Q: A phenylalanine on one loop of the Mutator mutT protein from Lactobacillaceae is ringed by side chains of a nanobody binder. Here are both chains, each numbered sequentially rather than by an antibody scheme.

Target: MKKDYIQDLRQKVGHAPLILNFAGGILVNEKNEILLQKRSDFNSWGLPGGAMEFGESAEDACVREFREETGLKVKVESLLGVSTDFIQHYPNGDVAQAVVIEFIVELVGKTNQSISSETLDLEYFAQDNLPRIFNRQHLKFINHYFSKNYPFFK

Starting binder: QVQLVESGGGLVQAGGSLRLSCAASGYTGGIDAMGWFRQAPGKEREGVAAMFSDDDSTLYADSVKGRFTISRDKGKNTVYLQMDSLKPEDTATYYCAAIAGYYGKSMIYQWGQGTQVTVSS

This is the structural model for those sequences.
């Protein structure tokens, strides 16, 4: 039974500063368009990914998040980059430093779950037609992908 | 923590206009966007408009594009929602939110108490 790791920690530590680990990936189609998922009613988009859970590698977390959020089976092709020094103060008082590991991934299949493109807000976008990306760190990784500035680390 | 106080709600005839205000005080750092959400009776709370803190770019729900405008007073930590060409389906409690998110997860919201907007036909 999966739990929200960050929520569980916050119940124990309140708003104390945390260092948290995240993984995600960029999946492209044959036109070099990236897969994004709509995450709000504002037509705001983002990359698949999320927090690593205890016992997972970053690769495991990336594959799991793609399956859970998009219904797609992917494998990691290569490292896009690692960003470790972003510190966020949240309006509710939370403080976190994000360690983010992003991959370039390859599609290997779909799950048998009844997930269709009509019931999920999933779409591929070209570089010159990107929608508004709500999370600034997502946009940073997307820009590194399209500029072919990878692997990067900070 | 940030504290948010909305004002400007009320009763208005269809086709009319209202301007909502949201004053932010307390801790205002770490906010990626300020936004407006609404909730009609028996429905889920939905996003209406947002303005990003770093470049003032905006997002709107499709249902309000062209009718609603988000703006801010840069000197006063106040955001506004100008609502024009109001329709009965815009009737809802409107909430101001300060928004930020963890990477790859749901957004973190700090909410105001809400202000009622009622649009009569």

A: That is target Phe134. Every structure and effect here is computed, not measured. Each step alters the template, meaning the best design so far.

Q: Binder glycine 30 goes to asparagine and tyrosine 102 to arginine. The glycine's backbone hydrogen-bonds to target Gln88; the tyrosine lies against target Ile6, Leu20, Phe22 and Tyr90 and bonds to Arg10 and Asp94. Gain, loss or no change?

A: A predicted loss, with no reliable placement. Arginine may suit that largely hydrophobic patch poorly.

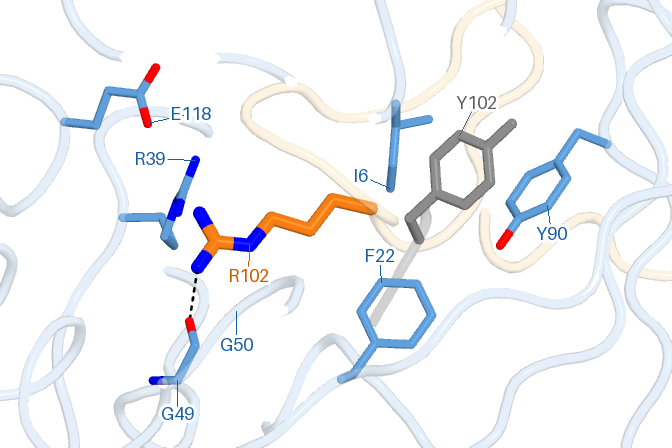
Tyrosine 102 to arginine, old side chain gray and new orange, with target residues including Ile6, Phe22 and Tyr90 in blue. Only one of the repeated predictions is pictured each time, with dashes for its possible hydrogen bonds; the discussion ignores those that don't recur across predictions.

Q: Binder phenylalanine 52, against target Arg132 and Phe134, goes to arginine, and glycine 101, backbone-bonded to target Tyr90, to valine. Does this at least match the template?

A: No, it is predicted to fall far short. Its position is uncertain, but a positive charge beside target Arg132 could be repelled.

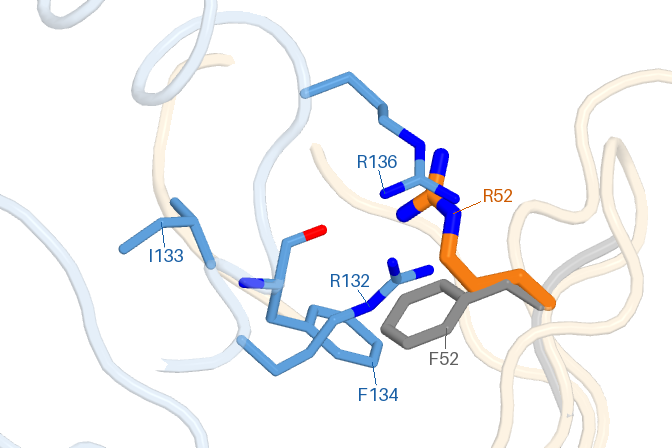
Phenylalanine 52 to arginine, overlaid on the template pose, near target Arg132 and Phe134.

Q: Binder isoleucine 31, grazing target Pro91, goes to valine, as does tyrosine 103, which sits among target Phe22, Val100, His138 and Phe141 and bonds to Glu102. How does that fare?

A: Worse, by prediction, and without a settled pose. Valine is probably too short to fill the tyrosine's pocket.

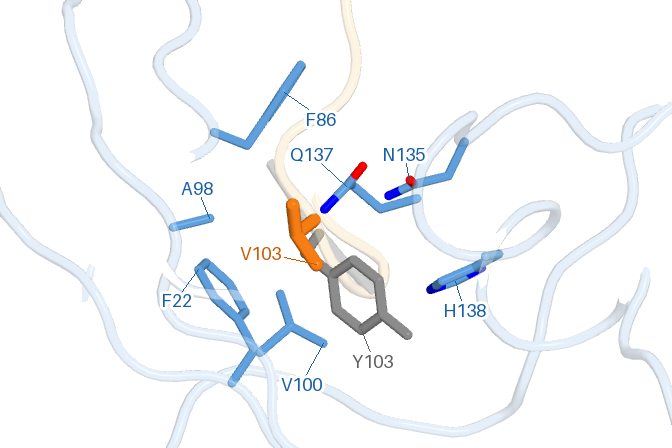
Tyrosine 103 to valine, near target Phe22, Val100 and His138.

Q: Binder phenylalanine 52, on target Arg132 and Phe134, goes to tryptophan, and glycine 104, brushing target Arg39 and Gly49, to threonine. Would it bind better or worse?

A: Worse, the prediction suggests. No dependable pose emerges; either larger residue might crowd the site.

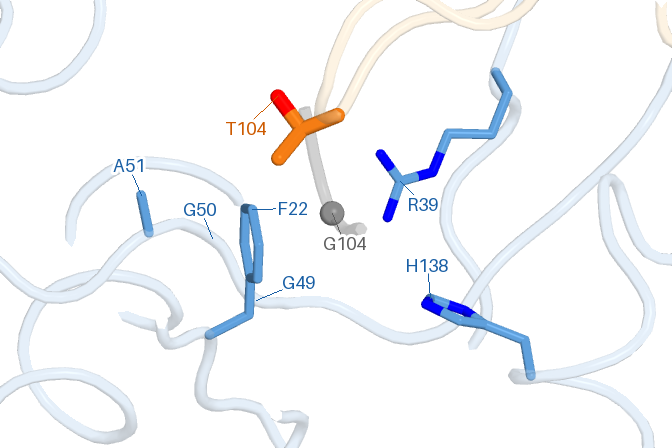
Glycine 104 to threonine, near target Arg39, Gly49 and His138.

Q: Binder serine 57, hydrogen-bonded to target Arg132, and lysine 105, with no lasting contact, both go to glycine. What is the expected affinity change?

A: A predicted decrease, with the pose unresolved. Losing the serine's bond or loosening the loops could explain it.

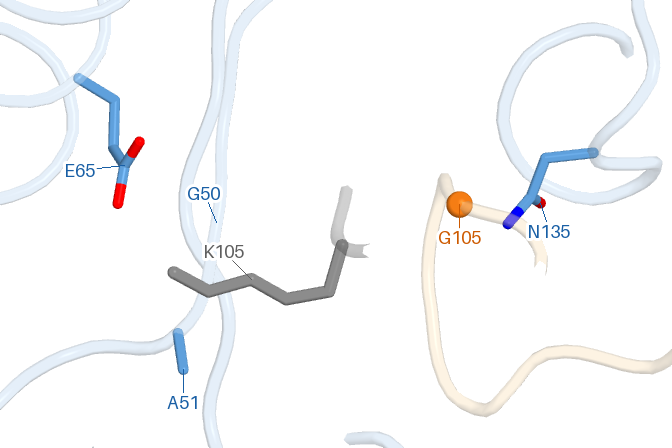
Lysine 105 to glycine, overlaid on the template pose, near target Gly50 and Ala51.

Q: Binder isoleucine 31, grazing target Pro91, goes to threonine, and the unengaged lysine 105 to tryptophan. Gain, loss or no change?

A: A predicted gain, and both substitutions enter the template. Binder Thr31 still only grazes, while Trp105 settles against target Phe22, Val100 and His138 and bonds to the backbone of Leu47 and Gly49. Burying that ring probably helps, although binder Tyr103 loses target Phe22 and Glu102.

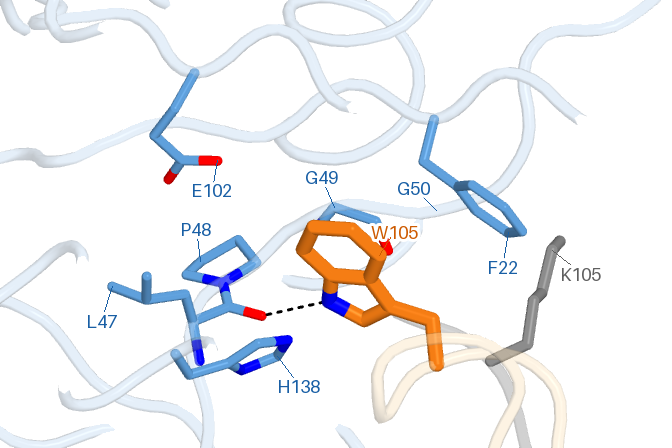
Lysine 105 to tryptophan, near target Phe22, Leu47, Gly49 and His138.

Q: Binder tyrosine 27 goes to aspartate, aspartate 55 to alanine and glycine 104 to valine. They contact target His89, Arg132 and Arg39 respectively, by packing, a salt bridge and a backbone bond. Does this keep up with the template?

A: No, it is predicted to fall well short, with no trustworthy pose. Any of the three could be responsible.

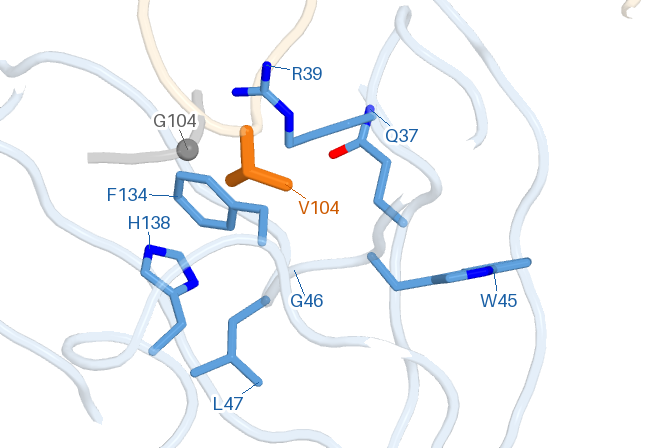
Glycine 104 to valine, near target Arg39, Leu47 and His138.

Q: Binder isoleucine 108, on target Tyr90 and Asn92, goes to asparagine, and glutamine 110, on target Pro91 and Asn92, to phenylalanine. How does it fare?

A: Much worse, as modelled. Binder Phe110 keeps the same neighbours, but Asn108 lets go and Ala100 loses target Tyr90. That ring seems to favor hydrophobic cover.

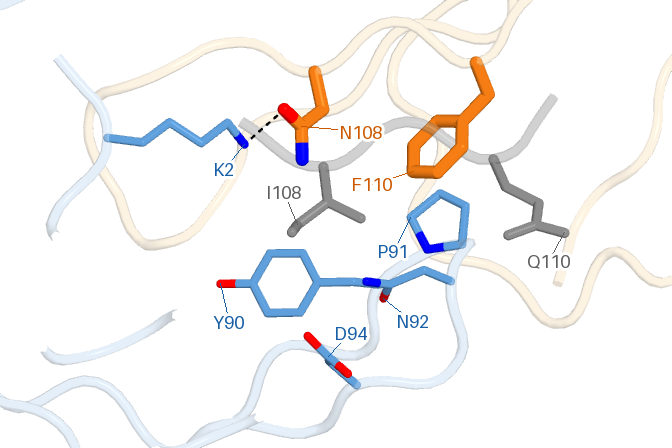
Isoleucine 108 to asparagine and glutamine 110 to phenylalanine, near target Tyr90, Pro91 and Asn92.

Q: Binder phenylalanine 52, on target Arg132 and Phe134, goes to alanine, and tyrosine 102, on target Leu20, Phe22 and Tyr90, to glycine. Better or worse binding?

A: Far worse, by prediction, and no clear pose forms. Removing both rings presumably empties two packing sites.

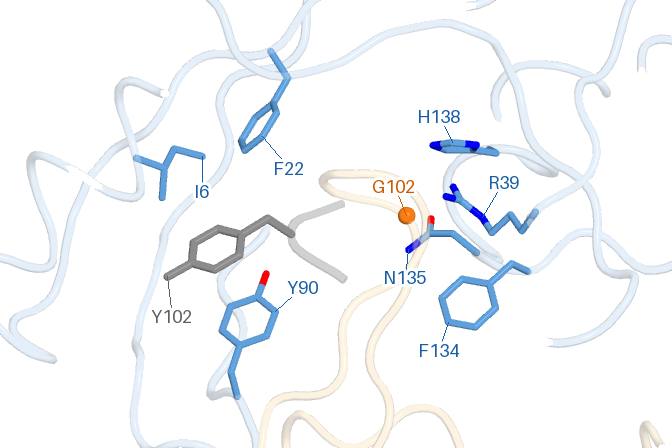
Tyrosine 102 to glycine, overlaid on the template pose, near target Phe22 and Tyr90.

Q: From those same contacts, binder phenylalanine 52 goes to isoleucine and tyrosine 102 to aspartate. Leucine 59, on target Phe42 and Ser44, goes to tyrosine. What happens to affinity?

A: A large expected decrease, with placement uncertain. Aspartate would plausibly be unwelcome among hydrophobic residues and near target Asp94.

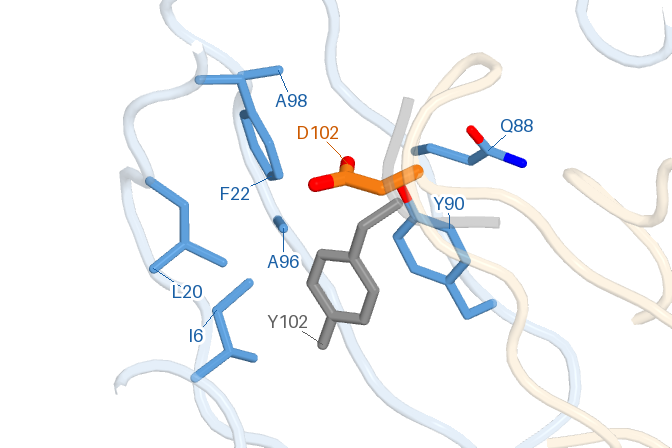
Tyrosine 102 to aspartate, overlaid on the template pose, near target Leu20, Phe22 and Tyr90.

Q: Binder phenylalanine 52, on target Arg132 and Phe134, goes to glutamate, and aspartate 54, salt-bridged to target Arg132 and Arg136, to tryptophan. Gain, loss or no change?

A: A large predicted loss, without a reliable pose. Swapping the places of ring and acid may leave neither facing a suitable partner.

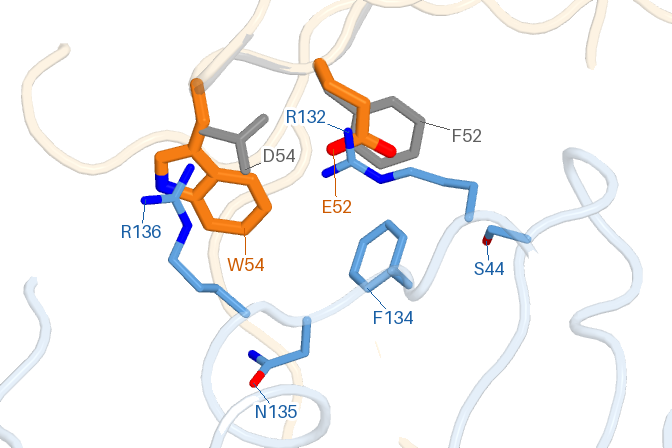
Phenylalanine 52 to glutamate and aspartate 54 to tryptophan, overlaid on the template pose, near target Arg132, Phe134 and Arg136.

Q: Binder serine 106, brushing target Ile6, goes to tyrosine, and isoleucine 108, on target Tyr90 and Asn92, to arginine. Is it at least as good as the template?

A: No, it is predicted to be far weaker. The pose is unsettled, but another polar replacement for binder Ile108 may again spoil the packing.

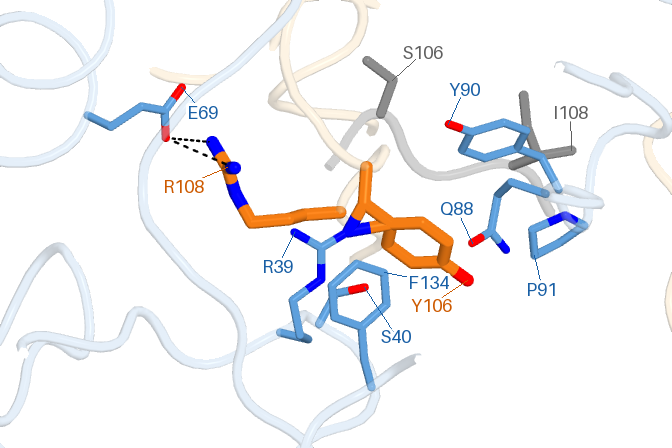
Serine 106 to tyrosine and isoleucine 108 to arginine, near target Tyr90, Pro91 and Phe134.

Q: Binder alanine 33, currently without a stable contact, goes to leucine, and tyrosine 109, hydrogen-bonded to target Asp41, to serine. How does it fare?

A: Better, by prediction, so both carry forward. Binder Leu33 reaches target Phe134, while Ser109 merely skims target Asn92. The added hydrophobic contact may outweigh the lost bond.

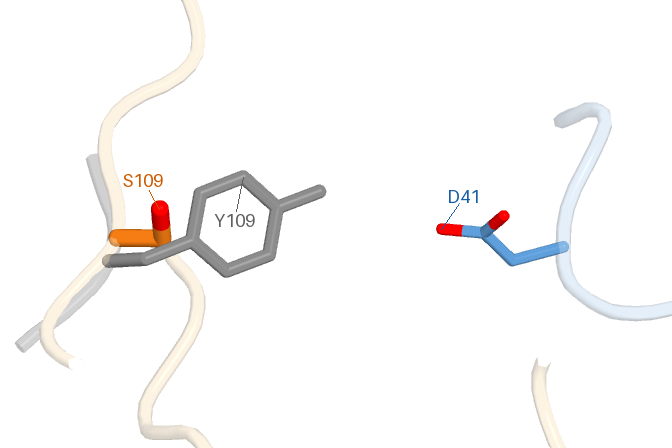
Tyrosine 109 to serine, near target Asp41.

Q: Binder alanine 98, on target Pro91, goes to leucine, and tyrosine 102, on target Leu20, Phe22 and Tyr90, to arginine. Better or worse binding?

A: Much worse, as modelled, with no firm placement. Arginine again seems a poor stand-in for the ring, though leucine could also crowd the proline.

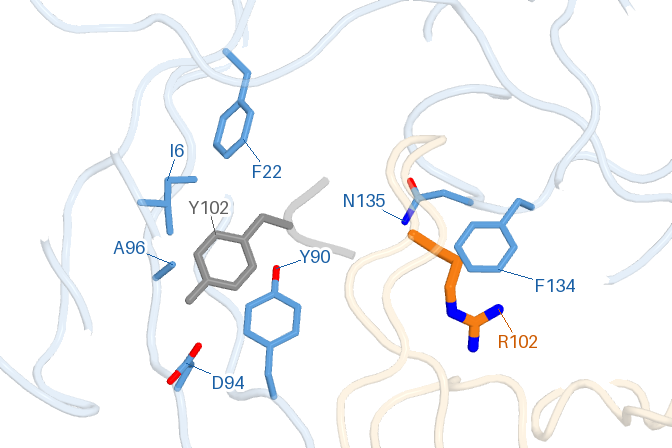
Tyrosine 102 to arginine, overlaid on the template pose, near target Phe22, Tyr90 and Asp94.

Q: Binder alanine 100, on target Tyr90 and Pro91, goes to valine, and tyrosine 103, among target Phe86, Val100 and Phe141, to leucine. What is the expected affinity change?

A: A large predicted decrease. The binder shifts: its Val100 disengages, its N-terminus leaves target Pro91 and Asn92, and its Leu103 lies by target Phe22 and Gln88. Valine may be too bulky, or leucine too short.

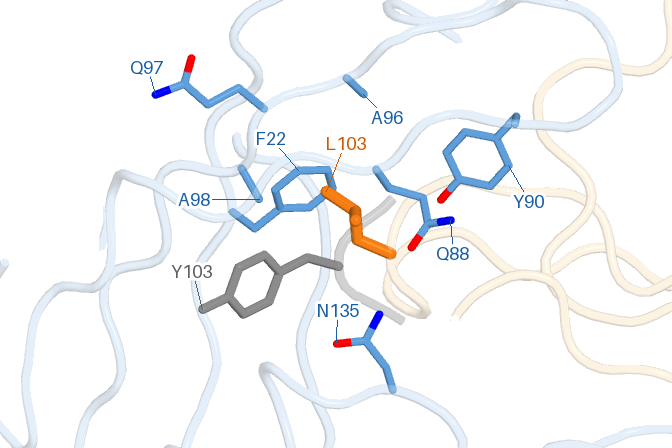
Tyrosine 103 to leucine, near target Phe22, Gln88 and Tyr90.

Q: Binder glycine 30 goes to asparagine, glycine 101 to glutamate and serine 106 to lysine. They only brush the target, around Gln88, Tyr90 and Ile6 respectively. Gain, loss or no change?

A: A predicted gain, and all three join the template. Binder Glu101 forms a salt bridge with target Arg39 and rests on Phe134. Binder Lys106 hydrogen-bonds to target Gln7, and the Asn30 backbone to target Gln88. Binder Tyr103 also regains target Phe22 and Glu102. The charge pairing likely helps, but no substitution is isolated.

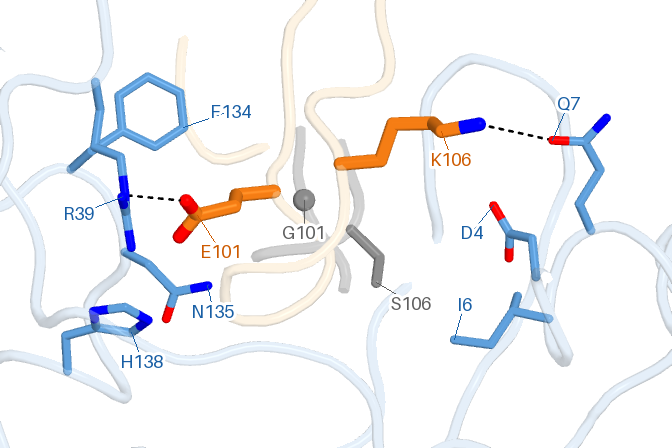
Glycine 101 to glutamate and serine 106 to lysine, near target Gln7, Arg39 and Phe134.

Q: Binder tryptophan 105, now on target Asp4, Ile6, Gln7 and Ala51, goes to glycine, and methionine 107, on target Phe134, to proline. Does this hold level with the template?

A: Yes, it is predicted to roughly match it, and the template stays. Both residues lose those contacts, with binder Pro107 just skimming target Ser40. The contacts don't explain the tie, though the tryptophan had already left its earlier pocket.

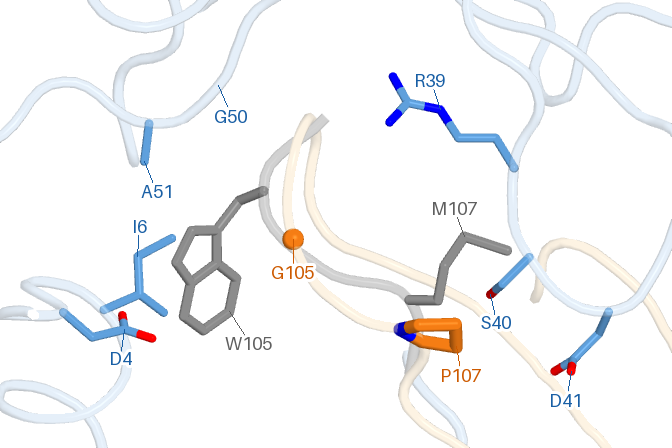
Tryptophan 105 to glycine and methionine 107 to proline, near target Asp4, Ile6 and Ser40.

Q: Binder threonine 31, on target Pro91, goes to arginine, and tyrosine 103, among target Phe22, Val100 and Phe141 and bonded to Glu102, to alanine. How does it fare?

A: Far worse, by prediction. Binder Arg31 finds no partner, and Ala103 keeps only target Phe22 and a backbone bond to His138. An underfilled pocket is the likely cost.

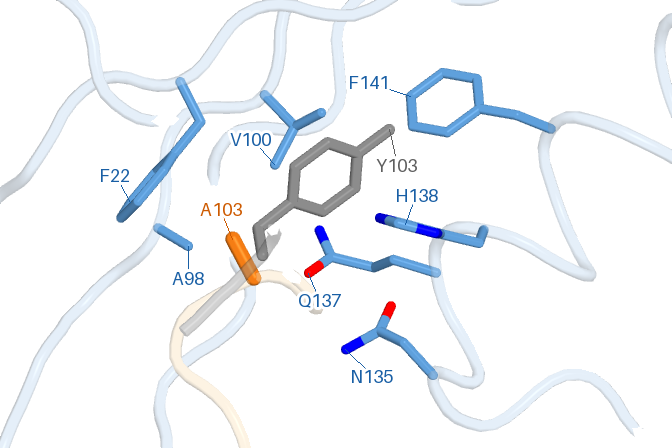
Tyrosine 103 to alanine, near target Phe22, Val100, His138 and Phe141.

Q: Which design is best overall?

A: The template carrying Asn30, Thr31, Leu33, Glu101, Trp105, Lys106 and Ser109. It is predicted to bind far better than the start, with a confidently modelled interface.

Final binder: QVQLVESGGGLVQAGGSLRLSCAASGYTGNTDLMGWFRQAPGKEREGVAAMFSDDDSTLYADSVKGRFTISRDKGKNTVYLQMDSLKPEDTATYYCAAIAEYYGWKMISQWGQGTQVTVSS

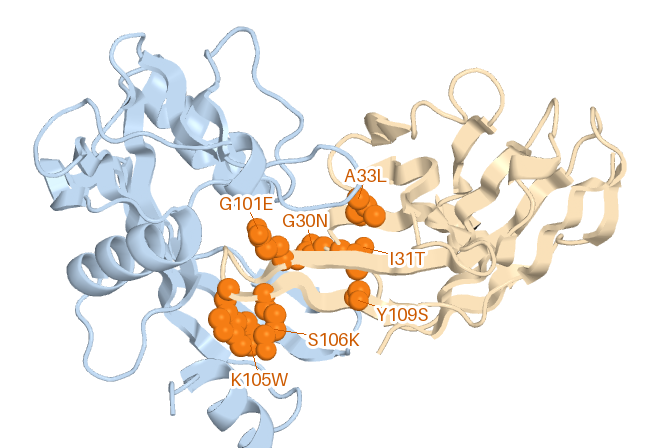
The final complex, target pale blue and binder pale orange, with side chains that differ from the start as orange spheres.

Q: What does this target want from a binder?

A: The predictions favor two tyrosines in the binder's CDR3 loop: Tyr102 against target Leu20, Phe22 and Tyr90, and Tyr103 in the pocket by target Val100 and Phe141, each with hydrogen bonds. They favor binder Phe52 and Leu33 around target Phe134, small Ala98 and Ala100 with hydrophobic Ile108 on the target's Tyr90 and Pro91 loop, and binder acids at 54, 55 and 101 facing target Arg132 and Arg39. Binder Trp105 arrives with a gain but later appears dispensable.

They disfavor replacing binder Phe52, Tyr102 or Tyr103, making position 108 polar, or putting a branched residue at Gly104. Since substitutions always come in groups, each of these preferences remains an inference.